User: The surface in question is a patch where two stretches of helix, two strand positions and several loops meet. It belongs to a bacterial sugar-phosphate isomerase of the RpiB/LacA/LacB family, and the binder covering it is a 90-residue minibinder. The sequence shown may be only one domain of the target. What holds the two together at the start?
Target sequence: MKKDISFSIGSDAVSASVIKAKEFLDKSNYKYISHGSISGGKSNWVEIAKNVAQDVQNGVSDYGIIFCATGTGVSIVANKFKGIRAALCNNKEIAIAARKWNDANILTMGMMSVKEEDVEEIILSWINTGVDTSELKNIQSIGEIES
Starting binder sequence: SDAMEAATERYLKRLKDKGEEQGYTVTASARPVGDDIMRARVVFKKDDEPPQYLSELLAYEKEGDDKASLKIYRNHAKVDLEGIDDDDDN

This is the structural model for those sequences.
Amino acid sequence: MKKDISFSIGSDAVSASVIKAKEFLDKSNYKYISHGSISGGKSNWVEIAKNVAQDVQNGVSDYGIIFCATGTGVSIVANKFKGIRAALCNNKEIAIAARKWNDANILTMGMMSVKEEDVEEIILSWINTGVDTSELKNIQSIGEIES
Amino acid sequence: SDAMEAATERYLKRLKDKGEEQGYTVTASARPVGDDIMRARVVFKKDDEPPQYLSELLAYEKEGDDKASLKIYRNHAKVDLEGIDDDDDN
Repeated sequence: MKKDISFSIGSDAVSASVIKAKEFLDKSNYKYISHGSISGGKSNWVEIAKNVAQDVQNGVSDYGIIFCATGTGVSIVANKFKGIRAALCNNKEIAIAARKWNDANILTMGMMSVKEEDVEEIILSWINTGVDTSELKNIQSIGEIES
Repeated sequence: SDAMEAATERYLKRLKDKGEEQGYTVTASARPVGDDIMRARVVFKKDDEPPQYLSELLAYEKEGDDKASLKIYRNHAKVDLEGIDDDDDN
């Protein structure tokens, strides 16, 4: 089984959901870089989202995962970065759609909305879902807005 | 498919050659991200300069009998190299 996919993971707080995400990545042998409270530092959610977005934008990580209270603010910040498609996905069905239809490369989750027991399923669905050929022109059009 | 992988490898080699001609160390890879879709990632690094990188979706489209082409859906252009956008019958 190929485990070359890498993550940049960030959170503005330590929570059961964040711990579950880290535990899943560890037990599945995915490489990841941590930002914010996960790494033992305190950073505001804007800086955390910036750092994760930069890791993905610059090819350091394949995907980003960002937690905050609602997930909305970090989604807004990450989407300011060219080439970033951050999607707020509080369940696996939305995570699948975000990958399949939007080629989302940063998964955001609200710690207020996501149950800790669902986190592994959301991330696994994200990893296992490929892009739909029918959406390629729409996805390309996102990038054209950024140029 | 073997044809998609071969076309992807040729494309990545072209990018690698163009970057090396301009003095860059080039790291290139691709992985499948859908049916007949590859994600290519290419990093161009030169001494004390910040790295430049390219991320593209490569969709394989069969054009008749045994001929096929990759369609390039560039959704991030953080690259300042000559010849990257050249159309080599993609």

Reply: The patch is mixed. Target residues Val131, Leu136 and Ile139 offer nonpolar surface, Asp62 and Asp103 carry negative charge, and Arg85 carries positive charge. The binder meets them mostly with its strands. On strand 1, Arg31 forms a salt bridge with target Asp62 and a hydrogen bond to Tyr63, while the backbone of Val33 pairs with that of Val131. On strand 2, Ile37 lies against Val131, Thr133 and Leu136, Arg39 forms a salt bridge with Asp103, and Arg41 forms one with Asp62. Strand 3 adds Tyr53 and Leu57, strand 4 adds Tyr73, and His76 follows in a loop. Structures and outcomes here are all computed, not measured, so experiments could tell a different story.

User: The first step is Y53F+A59G+Y73W+K78W. Tyr53 and Ala59 are on strand 3, Tyr73 is on strand 4 and Lys78 is in a loop. What happens?

Reply: Predicted affinity falls a long way, so the starting design remains the current lead. Before the change, Tyr53 rests on target Gln57 and Asn58, Tyr73 covers Leu136, Lys137 and Gln140, Ala59 only grazes Leu136, and Lys78 has no lasting contact. The model finds no reliable placement for the new side chains. The contacts therefore don't explain the drop, and none of the four mutations can be singled out.

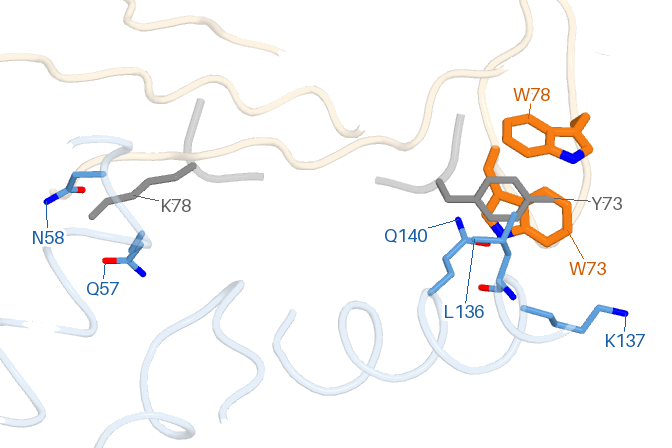
Y73W and K78W, with the old side chains in gray, the new ones in orange and target residues Gln57, Asn58, Leu136, Lys137 and Gln140 in blue. The close-ups each come from a single predicted structure, whose polar contacts are dashed; a bond that most other predictions lack is treated as absent in the text.

User: Next is R39V+R74I, on strands 2 and 4. How does the pair do?

Reply: It underperforms the current lead in silico and is set aside. Arg39 has a salt bridge with target Asp103, although it also sits near the like charge of Arg85. Arg74 has only a slight contact with Gln140. Neither new side chain is placed reliably, but valine has no charge with which to answer Asp103, which may be part of the cost.

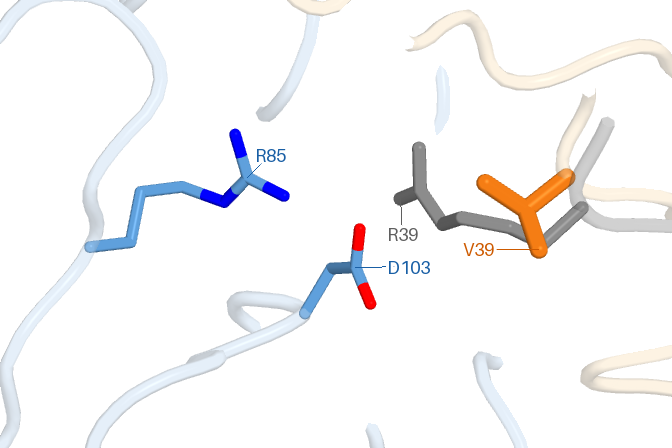
R39V beside target residues Arg85 and Asp103.

User: Now a single mutation on strand 1, R31I. It removes a charge that faces target Asp62. Does that matter?

Reply: The variant is predicted to bind more tightly, and it becomes the current lead. The salt bridge with Asp62 and the hydrogen bond to Tyr63 disappear, and Ile31 instead nestles against target Ile5, Asp62 and Tyr63. Nearby, Arg39 gains a hydrogen bond to the backbone of Asp62 and contact with Tyr63. Arg41 loses its salt bridge with Asp62, and His76 loses Gly83. A likely reason for the gain is that a nonpolar side chain suits Ile5 and the ring of Tyr63.

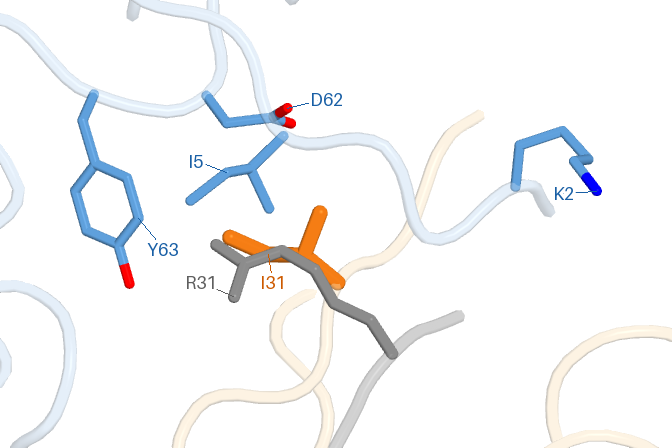
R31I with target residues Lys2, Ile5, Asp62 and Tyr63.

User: On that lead, the step is L12F+V33L. Leu12 is in helix 1 and Val33 in strand 1. Which way does it go?

Reply: Much more weakly bound, according to the prediction, so Ile31 stays in a lead that is otherwise unchanged. Leu12 has no lasting contact with the target. Val33 does: its backbone bonds to the backbone of target Val131, and its side chain touches the same residue. The new pose is unsettled there, and the larger leucine may be hard to fit so close to the target, though the pair doesn't isolate it.

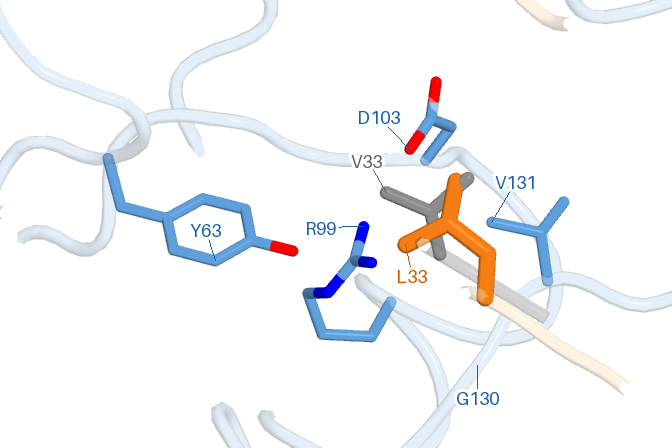
V33L with target residues Tyr63, Arg99, Asp103, Gly130 and Val131.

User: What about I37L+Y73L, one mutation on strand 2 and one on strand 4?

Reply: Predicted affinity is lower, and the current lead holds. Leu37 keeps target Val131 and Thr133 but loses Leu136. Leu73 keeps Gln140 but loses Leu136 and Lys137. Arg41 picks up contacts with Gly59, Ser61 and Asp62, while Val33 loses its side-chain contact with Val131 and Arg39 loses Asp62 and Tyr63. One plausible reason is that leucine, smaller than tyrosine and without its ring, covers less of the target at position 73.

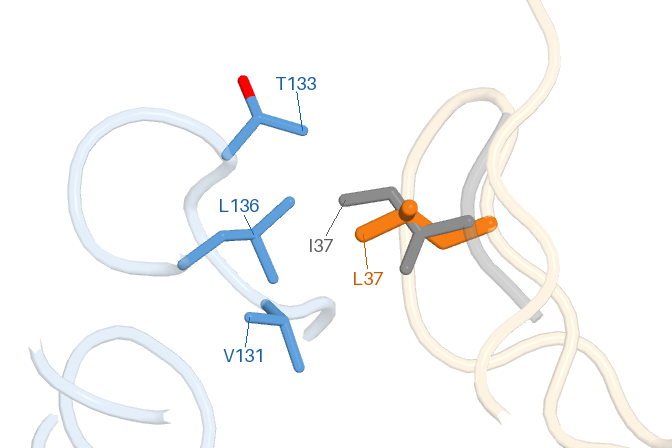
I37L with target residues Val131, Thr133 and Leu136.

User: Then R39I+L57Q, on strands 2 and 3. One mutation removes a charge and the other adds polarity. What is the outcome?

Reply: This pair is predicted to bind far more weakly, and it isn't kept. In the current lead, Arg39 forms a salt bridge with target Asp103, bonds to the backbone of Asp62 and touches Tyr63. Leu57 sits against Asp103, Leu136 and Ile139. The new side chains have no dependable pose. Still, isoleucine can't pair with Asp103, and glutamine is a poorer match for Leu136 and Ile139, so either loss could contribute.

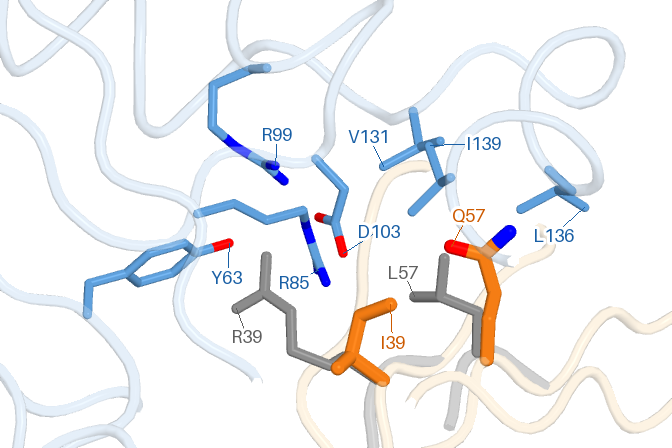
R39I and L57Q laid onto the earlier design's pose, with target residues Tyr63, Arg85, Arg99, Asp103, Val131, Leu136 and Ile139.

User: Position 57 is then changed alone, by L57V. The side chain stays nonpolar but gets smaller. Is that enough?

Reply: No, the variant underperforms in silico, and Leu57 stays in the current lead. Val57 has only faint contact with target Asp103 and Leu136 and none with Ile139. Arg41 regains a salt bridge with Asp62, but Arg39 loses Tyr63. With only one mutation made, the drop belongs to it, and the probable reason is size: valine is too short to fill the space leucine fills.

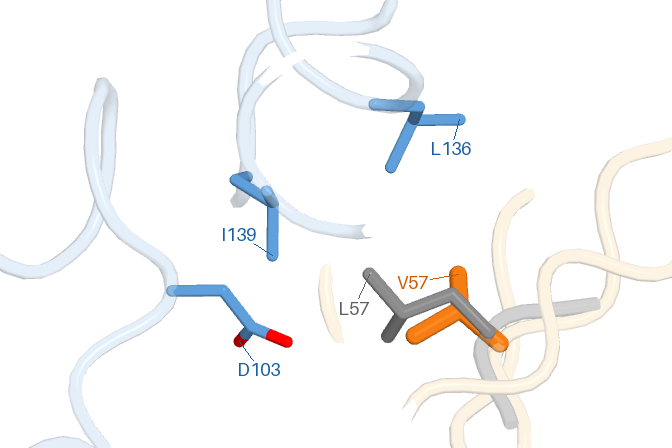
L57V with target residues Asp103, Leu136 and Ile139.

User: The next step joins four mutations, L12K+A30L+V33L+R39H. How do they fare together?

Reply: Predicted affinity falls sharply, and the current lead is unchanged. Leu12 has no steady partner, and Ala30, on strand 1, only skims target Met1 and Lys2. Val33 and Arg39 matter more to the interface, through Val131 for the first and Asp62, Tyr63 and Asp103 for the second. None of the replacements settles into a clear position. Histidine is a less dependable positive charge than arginine, which may weaken the pairing with Asp103, but the four effects can't be separated.

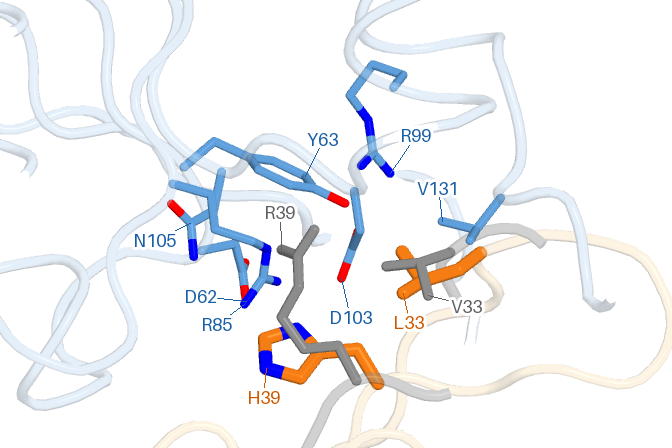
V33L and R39H with target residues Asp62, Tyr63, Arg85, Arg99, Asp103, Asn105 and Val131.

User: Y73L comes up again, this time as Y73L+N75D. Asn75 is in the loop after strand 4. Does the new partner change the picture?

Reply: It doesn't: the pair is predicted to bind more weakly than the current lead. Tyr73 covers target Leu136, Lys137 and Gln140, while Asn75 makes only light contact with Arg85, Ile139, Gln140 and Gly143. The modelled positions of Leu73 and Asp75 are uncertain. Losing the larger aromatic side chain is again a reasonable suspect, and the share due to N75D is unknown.

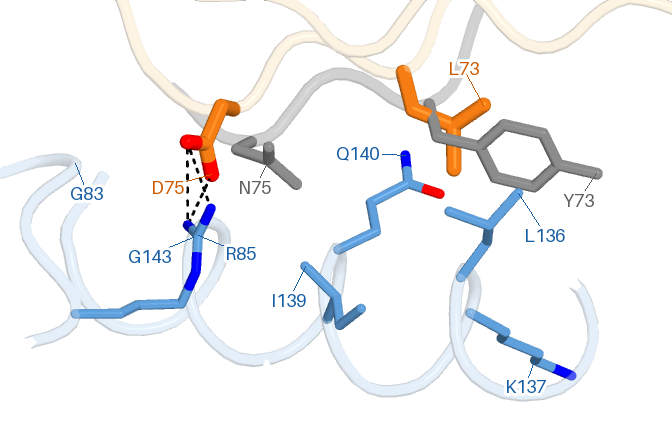
N75D and Y73L with target residues Gly83, Arg85, Leu136, Lys137, Ile139, Gln140 and Gly143.

User: Two strand 2 arginines change next, in R39D+R41L. What does the prediction say?

Reply: Affinity is predicted to be much lower, so both arginines remain. Arg39 holds target Asp103 by a salt bridge, and Arg41 lies against Gly59. The variant's side chains can't be placed with any assurance. The simplest inference is that Asp39 puts a negative charge where the target already has one, at Asp103, so attraction gives way to repulsion. The part played by R41L stays open.

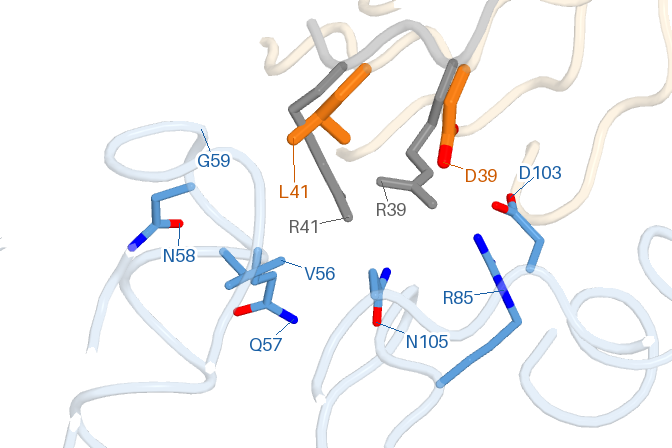
R39D and R41L with target residues Val56, Gln57, Asn58, Gly59, Arg85, Asp103 and Asn105.

User: Now V33I+I37E+L57W+Y73F, which touches all four strands. What follows?

Reply: It underperforms by a wide margin in silico, and the current lead stands. All four positions touch the target beforehand: Val33 at Val131, Ile37 at Val131, Thr133 and Leu136, Leu57 at Asp103, Leu136 and Ile139, and Tyr73 at Leu136, Lys137 and Gln140. The new arrangement isn't resolved. Glu37 would set a charge against largely nonpolar surface, which probably hurts, yet the other three mutations may share the blame.

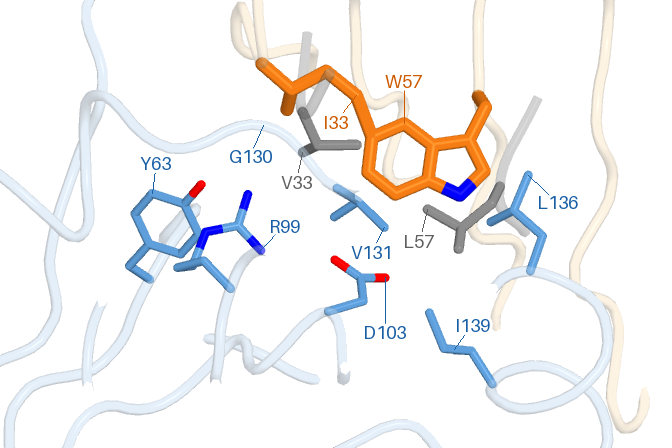
V33I and L57W with target residues Tyr63, Arg99, Asp103, Gly130, Val131, Leu136 and Ile139.

User: M4Q+A28M+A30V+R74K is next, with one mutation in helix 1, two on strand 1 and one on strand 4. Does it shift anything?

Reply: Predicted affinity is essentially unchanged, and the current lead is kept. Positions 4 and 28 have no lasting contact before or after. Val30 loses the light touch Ala30 had on target Met1 and Lys2, and Lys74 grazes Gln140 just as Arg74 does. Ser29 gains a hydrogen bond to Asp62. The flat result probably reflects how little these side chains meet the target.

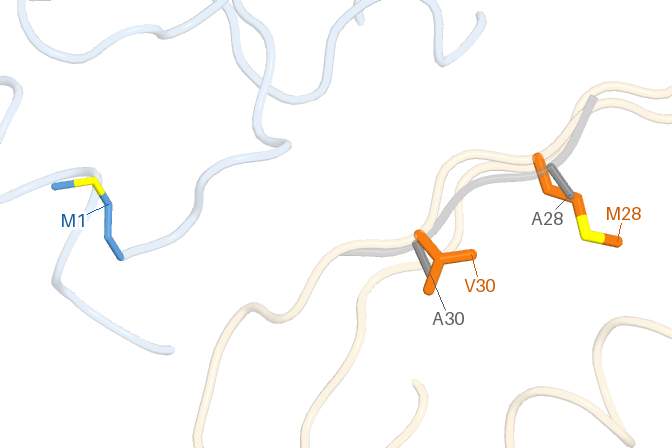
A30V and A28M near target residue Met1.

User: Another set of four follows, A3L+E5D+E63K+R74S. Two are in helix 1, one is at the end of strand 3 and one is on strand 4. What is the result?

Reply: This set outperforms the current lead in silico and replaces it. Leu3 and Lys63 have no steady contact, and Asp5 comes only lightly against target Lys2. At position 74 the backbone now bonds to Gln140, so that bond isn't made by the serine side chain itself. The backbone of Val33 also gains a bond to Arg99, and Asn75 settles on Gly143. These gains fit the better prediction, but no single mutation can claim it.

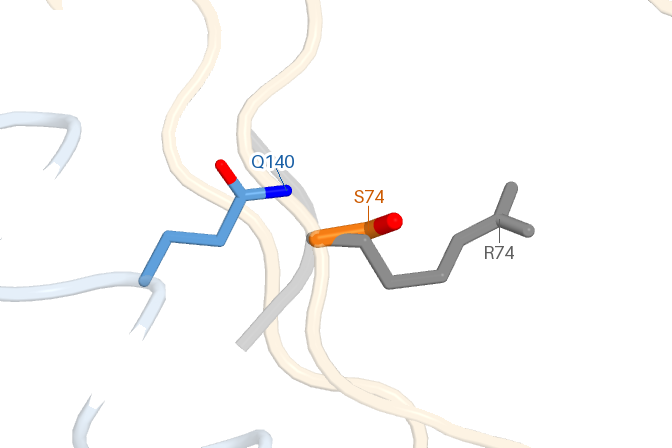
R74S with target residue Gln140.

User: From the new lead, the step is R39Y+R41T+A59Y+H76F. Two arginines go and two aromatic side chains arrive elsewhere. How does it turn out?

Reply: Far weaker binding is predicted, and the mutations are dropped. Arg39 still touches target Tyr63 and pairs with Asp103, and Arg41 now bonds to the backbone of Val56 and rests on Gln57. Ala59 barely reaches Leu136, and His76 has no steady partner. The new side chains lack a trustworthy pose. Tyrosine and threonine carry no positive charge, so losing the pairing with Asp103 is one likely cost among several possible ones.

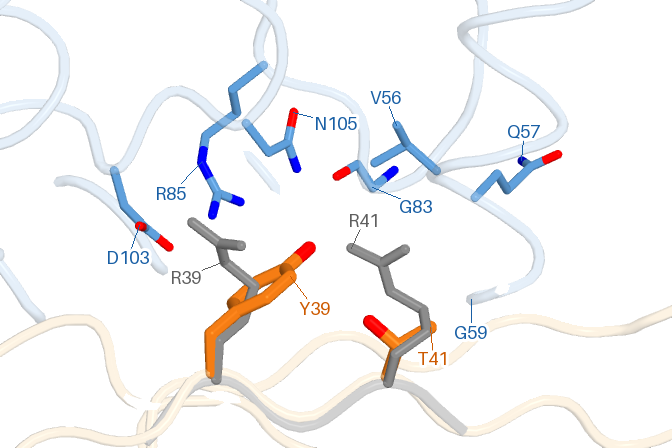
R39Y and R41T laid onto the earlier design's pose, with target residues Val56, Gln57, Gly59, Gly83, Arg85, Asp103 and Asn105.

User: I31K+R39K puts a positive charge back at 31 and keeps one at 39. Does that work?

Reply: Predicted affinity drops heavily, so Ile31 and Arg39 stay. This time the contacts are visible. Lys31 forms a salt bridge with target Asp62 and bonds to the backbone of Asp4, but it no longer touches Tyr63. Lys39 keeps the salt bridge with Asp103 and also loses Tyr63. The backbone bonds from Val33 to Arg99 and from Ser74 to Gln140 vanish, as does Val43's contact with Asn58. Charge pairing alone seems not to make up for the lost contact around Tyr63.

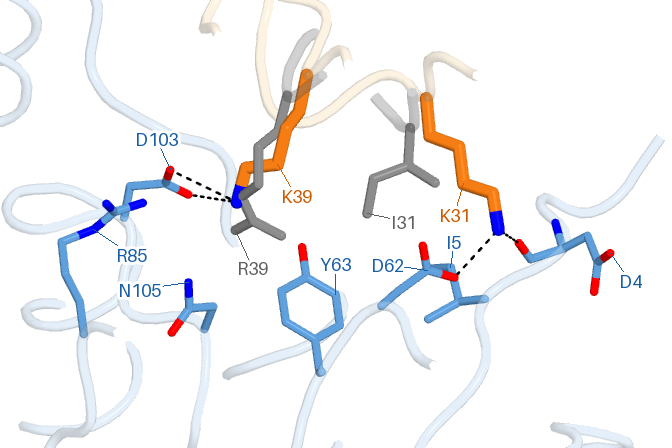
R39K and I31K with target residues Asp4, Ile5, Asp62, Tyr63, Arg85, Asp103 and Asn105.

User: Next, P32N+Y73V+S74Q+H76T, mostly around strand 4. What does it do?

Reply: It is predicted to bind much more weakly, and the current lead remains. Val73 keeps target Leu136 and gains a backbone bond to Gln140, but its side chain leaves Lys137 and Gln140. Asn32 has less contact with Lys2 than Pro32 had. Gln74 does reach Ile139 and Gln140, Thr76 reaches Gly83, and Arg41 forms a salt bridge with Asp62. Against that, Arg39 loses Tyr63, Leu57 loses Leu136 and Asn75 loses Gly143. Valine's small size at 73 may be one cause, though four mutations are mixed here.

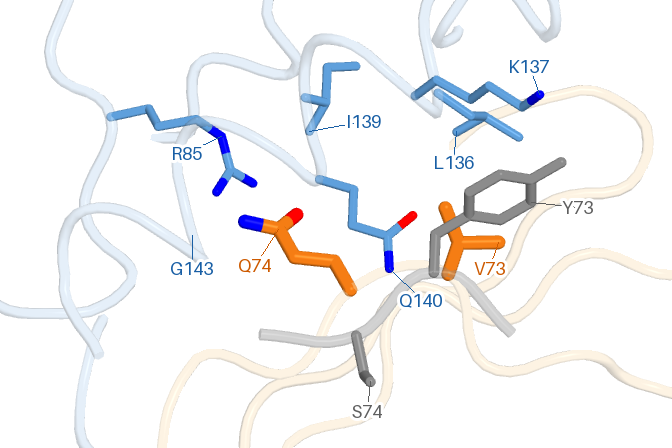
Y73V and S74Q with target residues Arg85, Leu136, Lys137, Ile139, Gln140 and Gly143.

User: S55T+L81I makes two conservative swaps, one on strand 3 and one in a loop. Is there any effect?

Reply: Yes, predicted affinity rises, and the pair enters the current lead. Thr55 makes slight contact with target Gly83 and Arg85, where Ser55 has none that lasts. Position 81 stays clear of the target. Arg41 gains a salt bridge with Asp62, and Asn75 gains contact with Glu144. The direct changes are small, so they explain the improvement only in part, and the two mutations aren't tested apart.

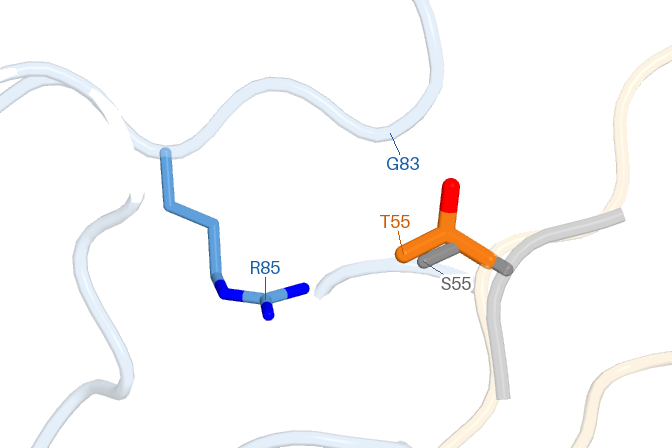
S55T with target residues Gly83 and Arg85.

User: Then E56A+A59L, both on strand 3. What does the prediction show?

Reply: The pair is predicted to bind more tightly and becomes the current lead. Position 56 has no steady contact before or after. Leu59, however, rests on target Thr133 and Leu136, where Ala59 barely touches Leu136. Tyr53 gains a hydrogen bond to Gln57, while Val33 loses its backbone bond to Arg99 and Asn75 loses Glu144. The larger nonpolar side chain at 59 probably helps by covering Leu136, though E56A could also contribute.

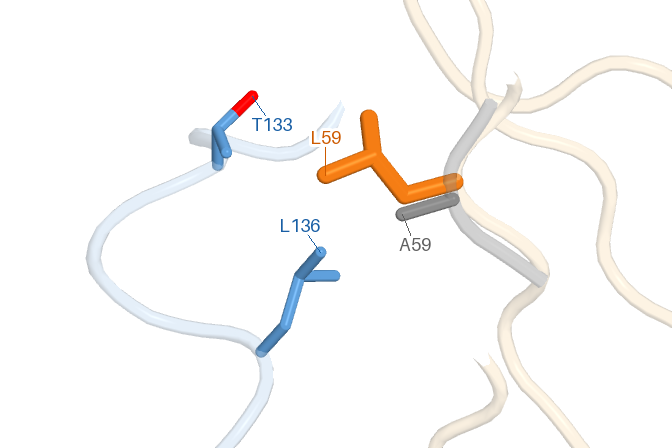
A59L with target residues Thr133 and Leu136.

User: Which design comes out on top overall, and what does it carry?

Reply: The overall best is this latest lead, with R31I, A3L+E5D+E63K+R74S, S55T+L81I and E56A+A59L together. Its predicted affinity is far higher than that of the starting design, and its modelled interface is well defined. Whether it binds in reality is unknown.
Final binder sequence: SDLMDAATERYLKRLKDKGEEQGYTVTASAIPVGDDIMRARVVFKKDDEPPQYLTALLLYEKKGDDKASLKIYSNHAKVDIEGIDDDDDN

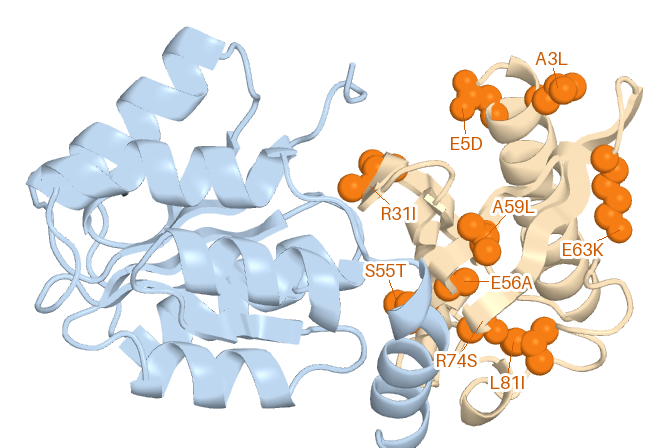
The whole final complex, with the target in pale blue, the binder in pale orange and the side chains that differ from the start as orange spheres.

User: So what does this target want from a binder?

Reply: The predictions favor a nonpolar core with a few well-placed charges. Leu57 and Leu59 cover target Leu136, and at 57 even a trim to valine costs affinity on its own. Ile37 belongs to the same core, where leucine and glutamate both appear only in losing combinations. Position 73 favors tyrosine: tryptophan, phenylalanine, leucine and valine all sit in weaker variants, though never alone.

Near target Tyr63, position 31 favors isoleucine over arginine, the other change tested singly. Position 39 favors arginine, which pairs with Asp103 and touches Tyr63. Six replacements there all accompany losses, including a lysine that keeps the salt bridge, but each comes with other mutations. Arg41 also looks worth keeping, on thinner evidence. Val33, whose backbone pairs with Val131, is best left as it is, since leucine and isoleucine occur only in much weaker sets.

What the predictions advise against is shrinking the nonpolar contacts, placing a negative charge near Asp103, or trusting a new salt bridge to make up for lost packing. Positions with little contact are more forgiving, and some changes there accompany gains that the contacts only partly explain.